Designing a minibinder for a GyrI-like domain

A glutamate set among mostly nonpolar side chains was the most distinctive residue of the site on this target, a GyrI-like domain-containing protein from Eubacteriales. Every structure and outcome here was computed, and none came from an assay.

Target sequence: MEGDHHIPNFWRETPQETYDKILSLANAEPKGLLGVCANFSGHEFDYFIAASTTKQDLLDLEKLEVPATTWVIFEQEGTIPDLIGGFWSEWLPSSGYRRANENYPDIEVYPDEDFLKDNSKYELWFPVEKE

Starting binder, 78 residues: MFYRLGRFPFRAVVLALSLVGGDVTEDDIETAMAEYREAEERYRRDGDDEDARREFLLLAALLFALYAAYFRRRERRR

Modelled complex:
């Protein structure tokens, strides 16, 4: 069964107290509330609502860890298609880098924890390795 | 467009949703793009409309994920 709107519904249906719990643990880069696309396998992947943390007590929340890699970070206000095209079609082909392997996620970063504020920006983080 | 590079480990607390989406097609992306553009127009008309802004960000999250799945498949085949 296709779930084209599962991700928006996931955000809408997540209770505020769950957001508060996740954000109480947020203390590291990337800073903010995160949308994470990970664990790509065939036609499947996982999506996470997340926050980056160095804390030991995770308040019974699950964790995701990946080893250090290089991230290219697009941090301007803009449309998602323009930034994605910028990475895949413009930056990456001429950069001397390749996207890292399937064990590294793509990350959407909402740096302002109250992402309803007018002046908030978001960032796109793509994992890369030198060719 | 500005970008920067940094080297970081990634460690996060997560709330997980596992997706079985099949092949993401250009039609899937085109449909999501149309919804995203409508939300963008509503938000641009009234930047104080918090509901419009929230919808725009949620559709951005959807579109980002669809493109991630789409391009990861193409990368695997190269």
């Amino acid at each position: 069964m296709e779930g084209d709107h599962h991700i928006p519904n996931f955000w809408r249906e997540t209770p505020q107290e769950t957001y508060d719990k996740i954000l109480s643990l947020a203390n590291a880069e990337p800073k903010g509330l995160l949308g994470v696309c990970a664990n790509f396998s065939g036609h499947e992947f996982d999506y996470f609502i997340a926050a980056s943390t160095t804390k030991q007590d995770l308040l019974d929340l699950e964790k995701l860890e990946v080893p250090a890699t290089t991230w290219v970070i697009f941090e301007q206000e803009g449309t998602i298609p323009d930034l994605i095209g910028g990475f895949w079609s413009e930056w990456l082909p001429s950069s001397g880098y390749r996207r890292a392997n399937e064990n590294y996620p793509d990350i959407e970063v909402y740096p302002d924890e109250d992402f309803l504020k007018d002046n908030s920006k978001y960032e796109l983080w793509f994992p890369v390795e030198k060719e | 467009m500005f970008y920067r590079l940094g080297r970081f480990p990634f460690r996060a607390v997560v709330l997980a949703l596992s997706l079985v989406g099949g092949d993401v097609t250009e039609d899937d992306i085109e449909t999501a793009m149309a919804e995203y553009r409508e939300a963008e127009e509503r938000y641009r008309r009234d930047g104080d409309d918090e509901d419009a802004r929230r919808e725009f960000l949620l559709l951005a999250a959807l579109l980002f994920a669809l493109y991630a799945a789409y391009f990861r498949r193409r990368e695997r085949r190269r």

That glutamate, the target's Glu108, faced the second of the binder's two helices. The binder also had two strands, which formed backbone hydrogen bonds with strands of the target. Each design below applied swaps to the current lead, beginning with the starting binder.

Design 1. Against the starting binder, A12G, L58A and A68V were predicted to give a better binder. In the second strand, Gly12 kept alanine's backbone hydrogen bond to the target's Leu64. In the second helix, Leu58 had touched the target's Pro8, Trp11 and Arg12, whereas alanine reached only Pro8. Val68 met the same target residues as alanine had (Cys37, Phe40 and Asp106), and its extra methyl groups may have filled that space more snugly. The contacts did not single out a cause. All three swaps were carried forward.

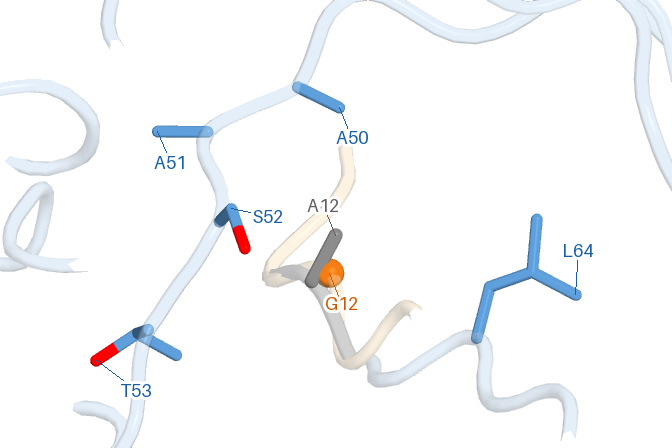
A12G near the target's Ala51, Ser52, Thr53 and Leu64, with the old side chain gray, the new one orange and target residues blue. These views use one predicted model apiece and draw its polar contacts as dashes; the text counts only contacts that most of the models share.

Design 2. With V13L and E75L in place, predicted binding was weaker than for the current lead. Val13, in the second strand, had rested against the target's Leu25, Ala51, Thr53 and Leu61. Leucine traded the side-chain contact with Ala51 for one with the target's Leu58 and kept the backbone bond. Late in the second helix, Leu75 touched the target's Trp88 just as glutamate had. Such small shifts did not explain the loss, and both swaps were dropped.

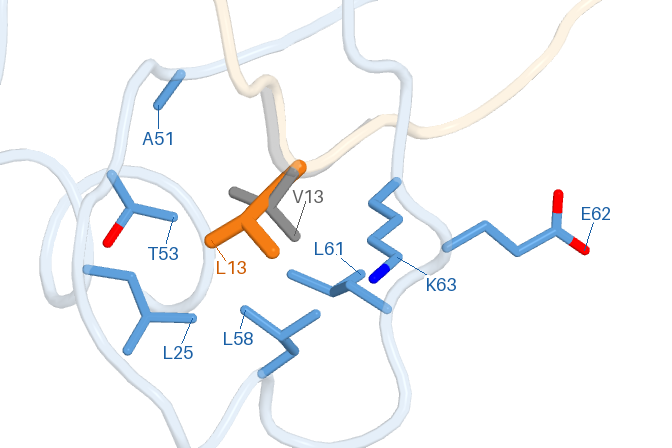
V13L among the target's Leu25, Ala51, Thr53, Leu58 and Leu61.

Design 3. L15K with A16M was computed to be unfavorable for binding. Both lay in the second strand. Leu15 had touched the target's Phe10 and Thr14, and lysine kept only Phe10, along with the backbone bond to Ile49. Met16 added the target's Asp46 to alanine's contact with Phe48. A charged amine is costly to shield from water, so lysine beside an aromatic ring was a plausible culprit, though it was not tested alone. The current lead stood.

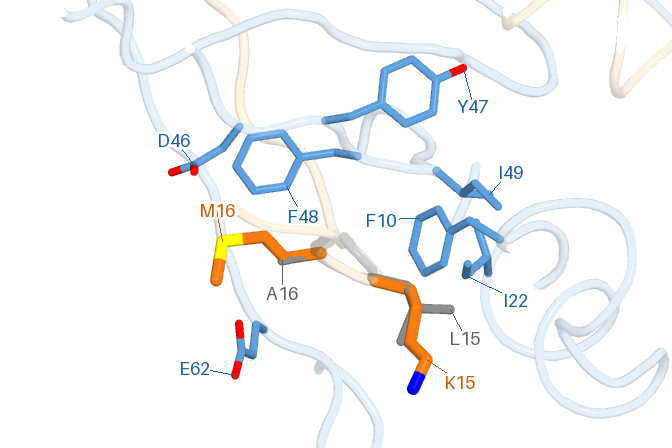
L15K and A16M beside the target's Phe10, Asp46, Phe48 and Ile49.

Design 4. In the V14G and S18R variant, modelled recognition of the target was better. Gly14, in the second strand, gave up valine's side-chain contacts with the target's Phe48, Ala50 and Glu62 but held the backbone bond to Glu62. Farther along, Ser18 had only grazed the target's Asp46. Arginine formed salt bridges with Asp46 and Glu44, lay against Phe45 and hydrogen-bonded to the backbone of Asn39. A long cationic side chain suits such an acidic patch, although relief of crowding at position 14 might also have contributed. This became the current lead.

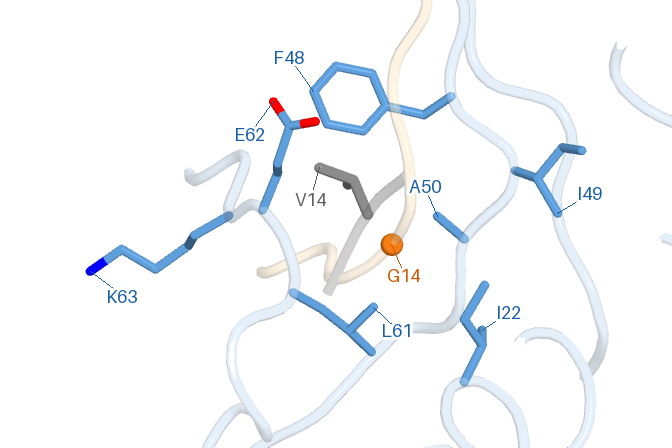
V14G near the target's Phe48, Ala50 and Glu62.

Design 5. Predicted binding, given G21E and R54T, rose. In the loop after the second strand, Glu21 retained glycine's backbone bond to the target's His43 and added side-chain contact with His43 and Phe45. In the second helix, Arg54 had hydrogen-bonded to the target's Gln16 and the backbone of Thr14 and had touched Tyr19. Threonine instead lay against the target's Arg12. Removing a positive charge near that arginine may have helped, but the two effects could not be separated. Both swaps were kept.

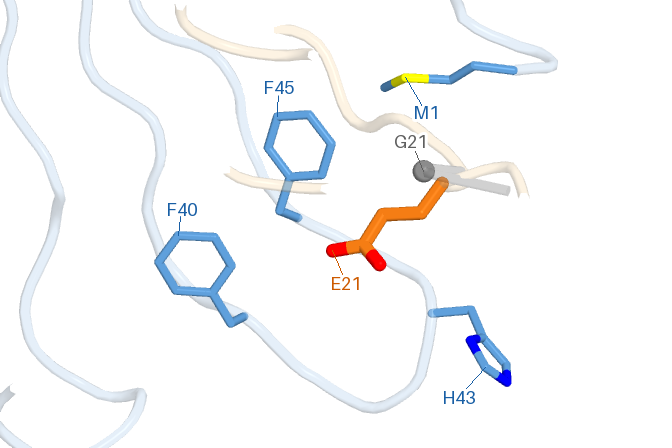
G21E beside the target's Phe40, His43 and Phe45.

Design 6. F2G, D48Q and A60V: no predicted change in binding. Phe2, near the binder's N-terminus, had made little contact, and glycine formed a backbone hydrogen bond to the target's Glu77. Gln48, in the loop between the helices, lost aspartate's salt bridge to the target's Lys117. Val60, in the second helix, reached the target's Ile80 and Tyr122, where alanine had only brushed Glu108 and Tyr110. These changes were either minor or cancelled out, and none was kept.

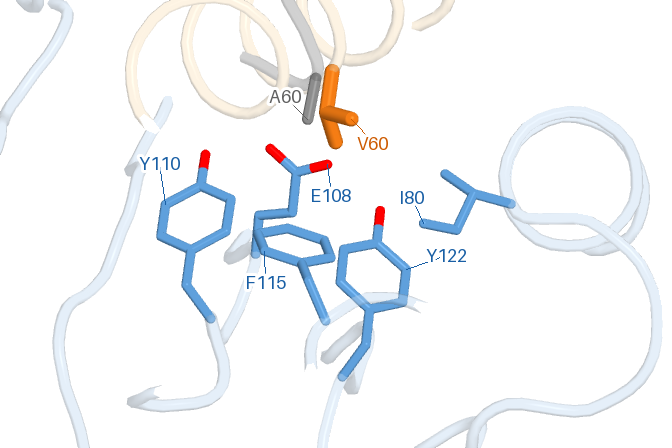
A60V among the target's Ile80, Glu108, Tyr110 and Tyr122.

Design 7. Against the current lead, A16V and G22D were predicted to leave binding unchanged. Val16, in the second strand, kept alanine's contact with the target's Phe48 and also leaned on Asp46 and Glu62. In the following loop, Asp22 hydrogen-bonded to the backbone of the target's Met1 and Glu2, which glycine had scarcely reached. Chain ends are often mobile, so bonds to them may be worth little. The swaps were set aside.

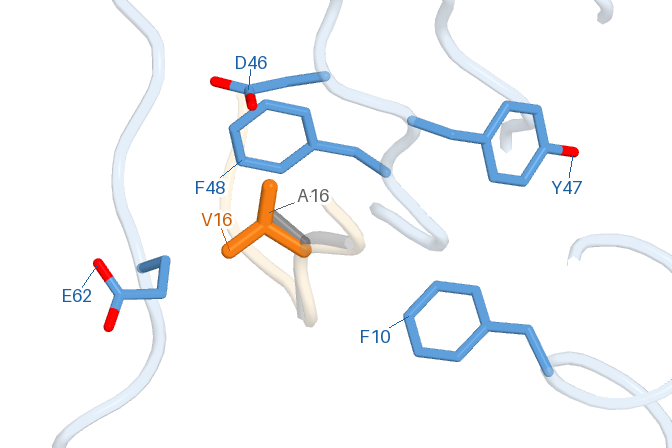
A16V beside the target's Asp46, Phe48 and Glu62.

Design 8. With F2W and L66E in place, computed binding was about the same as for the current lead. Trp2 gained a backbone hydrogen bond with the target's Glu75, but its large ring found no steady partner. Glu66, in the second helix, lost leucine's contact with the target's Met1. Phenylalanine, glycine and tryptophan had all appeared at position 2 in comparable designs, suggesting that its side chain mattered little. Neither swap was adopted.

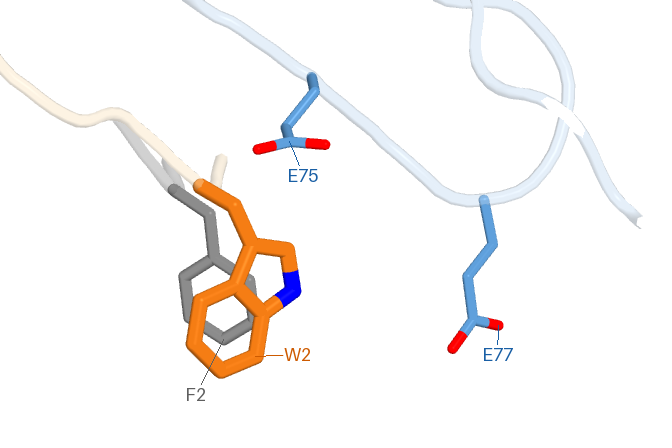
F2W near the target's Glu75 and Glu77.

Design 9. L17F, L57I and F64A together were predicted to be unfavorable for binding. Phe17, in the second strand, added the target's Ile7 and Tyr47 to leucine's side-chain contacts with His6 and Phe10. Ile57, in the second helix, met the target's Trp11 and Tyr110 as before. The main change came farther along that helix, where Phe64 had nestled among the target's Cys37, Ile84, Asp106, Ile107, Glu108, Leu124 and Phe126. Alanine reached only Glu108. Emptying this largely nonpolar pocket was the likeliest cause, though crowding by Phe17 remained possible. The current lead stood.

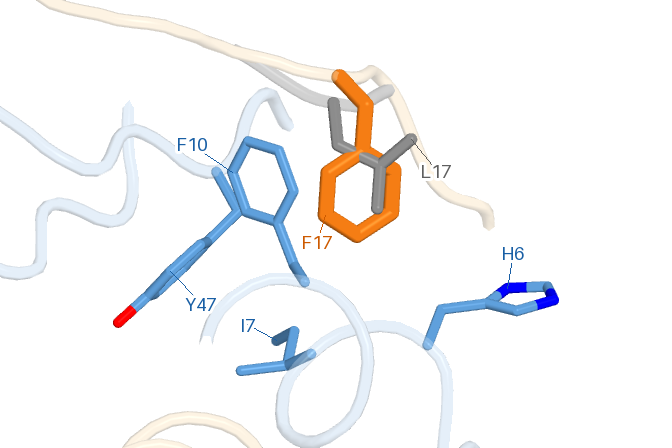
L17F against the target's His6, Ile7, Phe10 and Tyr47.

Design 10. In the R7L and R11L variant, predicted recognition of the target was intact. Leu7, in the first strand, still touched the target's Ala68 and Thr69 but lost arginine's hydrogen bond to the Ala68 backbone. Leu11, in the second strand, gave up a salt bridge to the target's Glu65 and side-chain hydrogen bonds to the Thr53 and Lys55 backbone. It kept the backbone pairing with Thr53 and removed a positive charge from beside the target's Lys63. Lost attraction and relieved repulsion may have balanced. The arginines stayed.

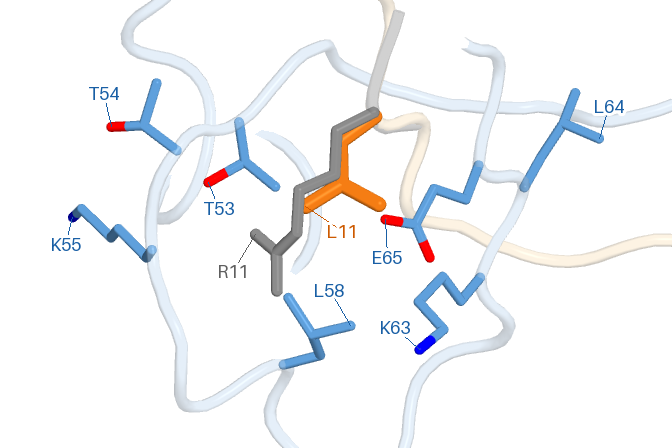
R11L near the target's Thr53, Lys55, Lys63 and Glu65.

Design 11. Modelled binding, given L19K and E21P, stayed level. Lys19, late in the second strand, left leucine's side-chain partners on the target (His6, Ile7 and Phe45) for Glu44, while its backbone still paired with Phe45. Pro21, lacking an amide hydrogen, lost the backbone bond to the target's His43 and made only glancing contacts. This end of the strand seemed adaptable, which cast doubt on Glu21's contacts as the source of the gain in design 5. The current lead was retained.

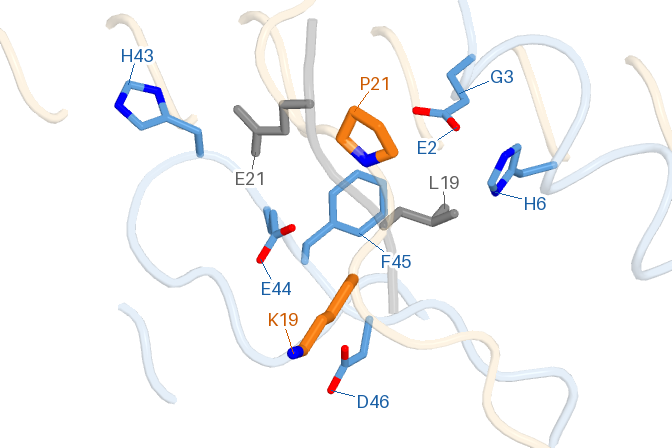
L19K and E21P near the target's His6, His43, Glu44, Phe45 and Asp46.

Design 12. G14K and F71W: a much worse binder in the prediction. Lys14 kept glycine's backbone bond in the second strand, added a salt bridge to the target's Glu62 and pressed against Phe48, Lys63 and Leu64. Trp71, in the second helix, added the target's Ser89 to phenylalanine's contact with Trp88. More contacts therefore did not mean a better fit. Crowding at position 14 would agree with the earlier gain when valine gave way to glycine, but the bulkier ring at 71 could also have been responsible. Both were discarded.

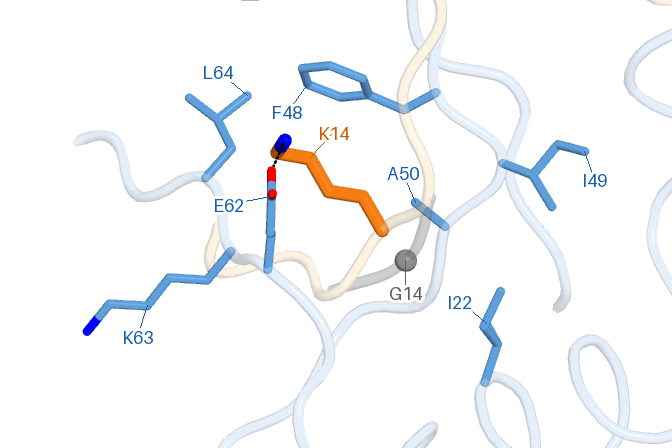
G14K among the target's Phe48, Glu62, Lys63 and Leu64.

Design 13. Against the current lead, E55A and Y67L were predicted to give an unchanged binder. Both sat in the second helix. Ala55 lost glutamate's salt bridge to the target's Arg12. Tyr67 had covered the target's Ile84 and Gly85, and leucine shifted to Ile80, Pro81 and Ile84. That nonpolar surface apparently accepted an aliphatic side chain as well as a ring, and the salt bridge seemed dispensable. Neither swap was carried forward.

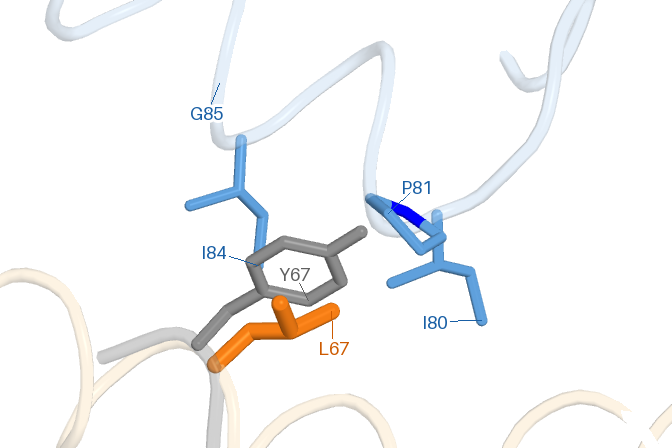
Y67L against the target's Ile80, Pro81, Ile84 and Gly85.

Design 14. With F10E and R18S in place, expected binding was weaker than for the current lead. Phe10, opening the second strand, had filled a hollow lined by the target's Pro30, Leu34, Val36, Ser52, Leu64, Val66, Pro105 and Ile107. Glutamate lay outside it, by Thr53 and Thr54, and lost the backbone bond to Val66, while the binder's Phe8 moved onto part of the vacated surface. Ser18 hydrogen-bonded to the target's Asp46 but could not replace arginine's salt bridges. A carboxylate is a poor match for a greasy hollow, yet either swap could have contributed. The current lead stood.

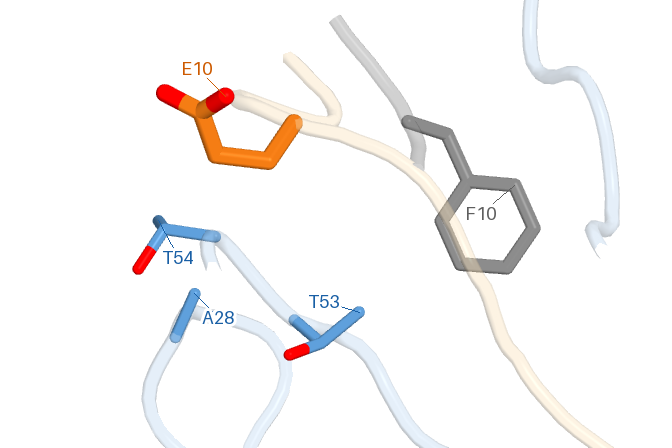
F10E near the target's Ala28, Thr53 and Thr54, with the old binder laid onto the new pose.

Design 15. L5F with F8I was computed to be neutral for binding. In the first strand, Phe5 kept leucine's contacts with the target's Val72, Trp91 and Tyr97 and added Thr70. Ile8 stayed against the target's Trp125 and reached Glu29, but lost phenylalanine's side-chain contact with Trp71 and backbone pairing with Thr69. Both positions remained hydrophobic, which may have been enough for this aromatic-rich surface. The swaps were not kept.

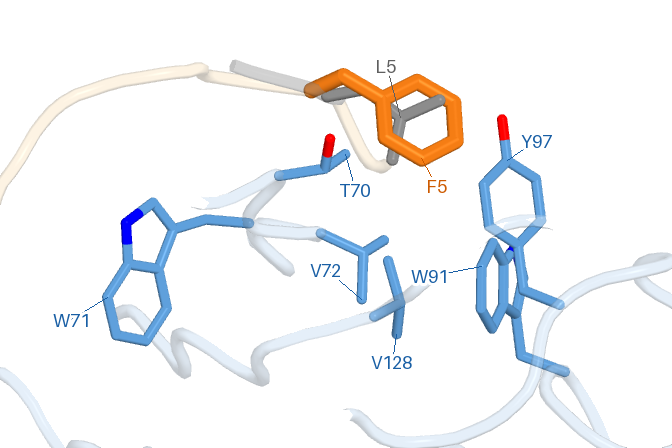
L5F among the target's Thr70, Val72, Trp91 and Tyr97.

Design 16. In the L63F and R73L variant, modelled recognition of the target was poorer. Both lay in the second helix. Phe63 touched the target's Pro81 and Ile84, just as leucine had, and position 73 only skimmed the target's His43 before and after. The contacts offered no explanation, though a rigid ring may have fitted less well at 63. Both swaps were dropped.

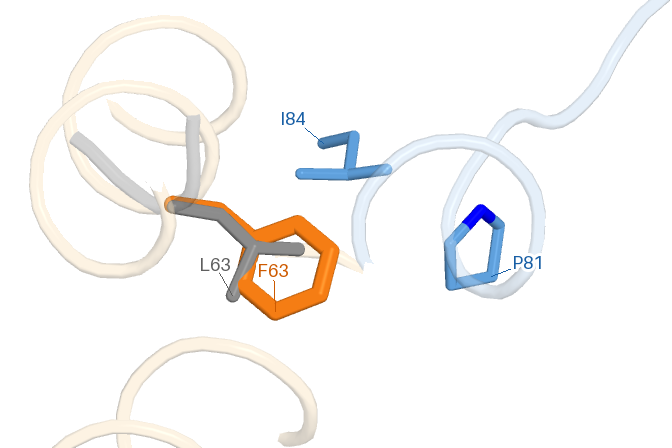
L63F against the target's Pro81 and Ile84.

Design 17. Predicted binding, given F56L, L57V and A58V, stayed level. Early in the second helix, Leu56 kept the target's Phe115 and exchanged Ile80 for Leu116. Val57 kept the target's Trp11 and exchanged Tyr110 for Phe115. Val58 added the target's Arg12 to alanine's contacts, by then Pro8 and Trp11. This stretch seemed to tolerate modest changes in nonpolar shape, and the current lead was retained.

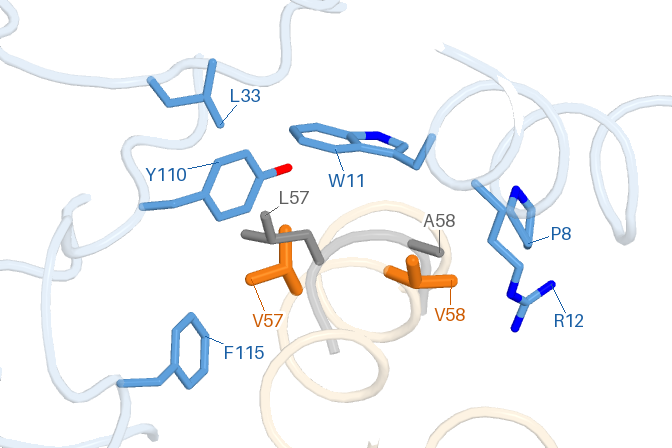
A58V and L57V near the target's Pro8, Trp11, Arg12, Tyr110 and Phe115.

The best overall was design 5, carrying A12G, V14G, S18R, G21E, R54T, L58A and A68V. It was predicted to bind far better than the starting binder, with a confidently modelled interface.

Final sequence: MFYRLGRFPFRGVGLALRLVEGDVTEDDIETAMAEYREAEERYRRDGDDEDARTEFLALAALLFALYVAYFRRRERRR

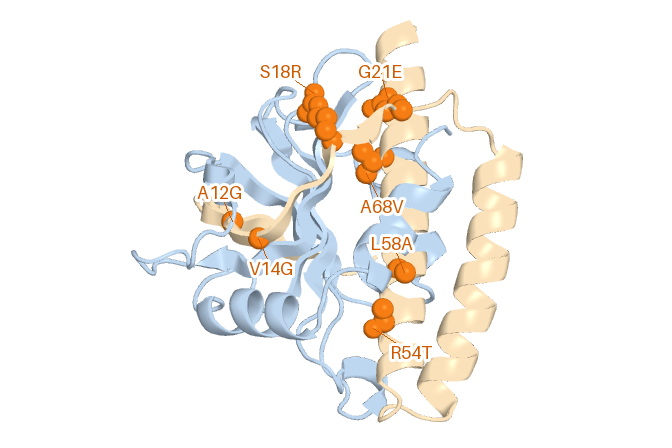
The final complex, with the target pale blue, the binder pale orange and side chains that differ from the start as orange spheres.

The predictions favored a binder that paired its strands with the target's backbone and filled two largely nonpolar pockets. The binder's Phe10 occupied the one around the target's Leu34, Val36 and Val66, and its Phe64 the one around Cys37, Glu108 and Phe126. Around these, the favored binder had Val13, Leu15, Leu17, Leu63 and Val68 on nonpolar surfaces and Arg18 facing the target's Glu44 and Asp46. It also had glycine at 12 and 14 and small residues at 54 and 58. Binder positions 5, 8, 56, 57 and 67 accepted other hydrophobic side chains, while the salt bridges from 11, 48 and 55 appeared expendable.

The predictions disfavored designs that put a charge at 10 or 15, shrank Phe64, or added bulk at 13, 17 or 63, and most strongly the one that enlarged both 14 and 71. Because every swap came with at least one other, these preferences remained inferences about individual positions.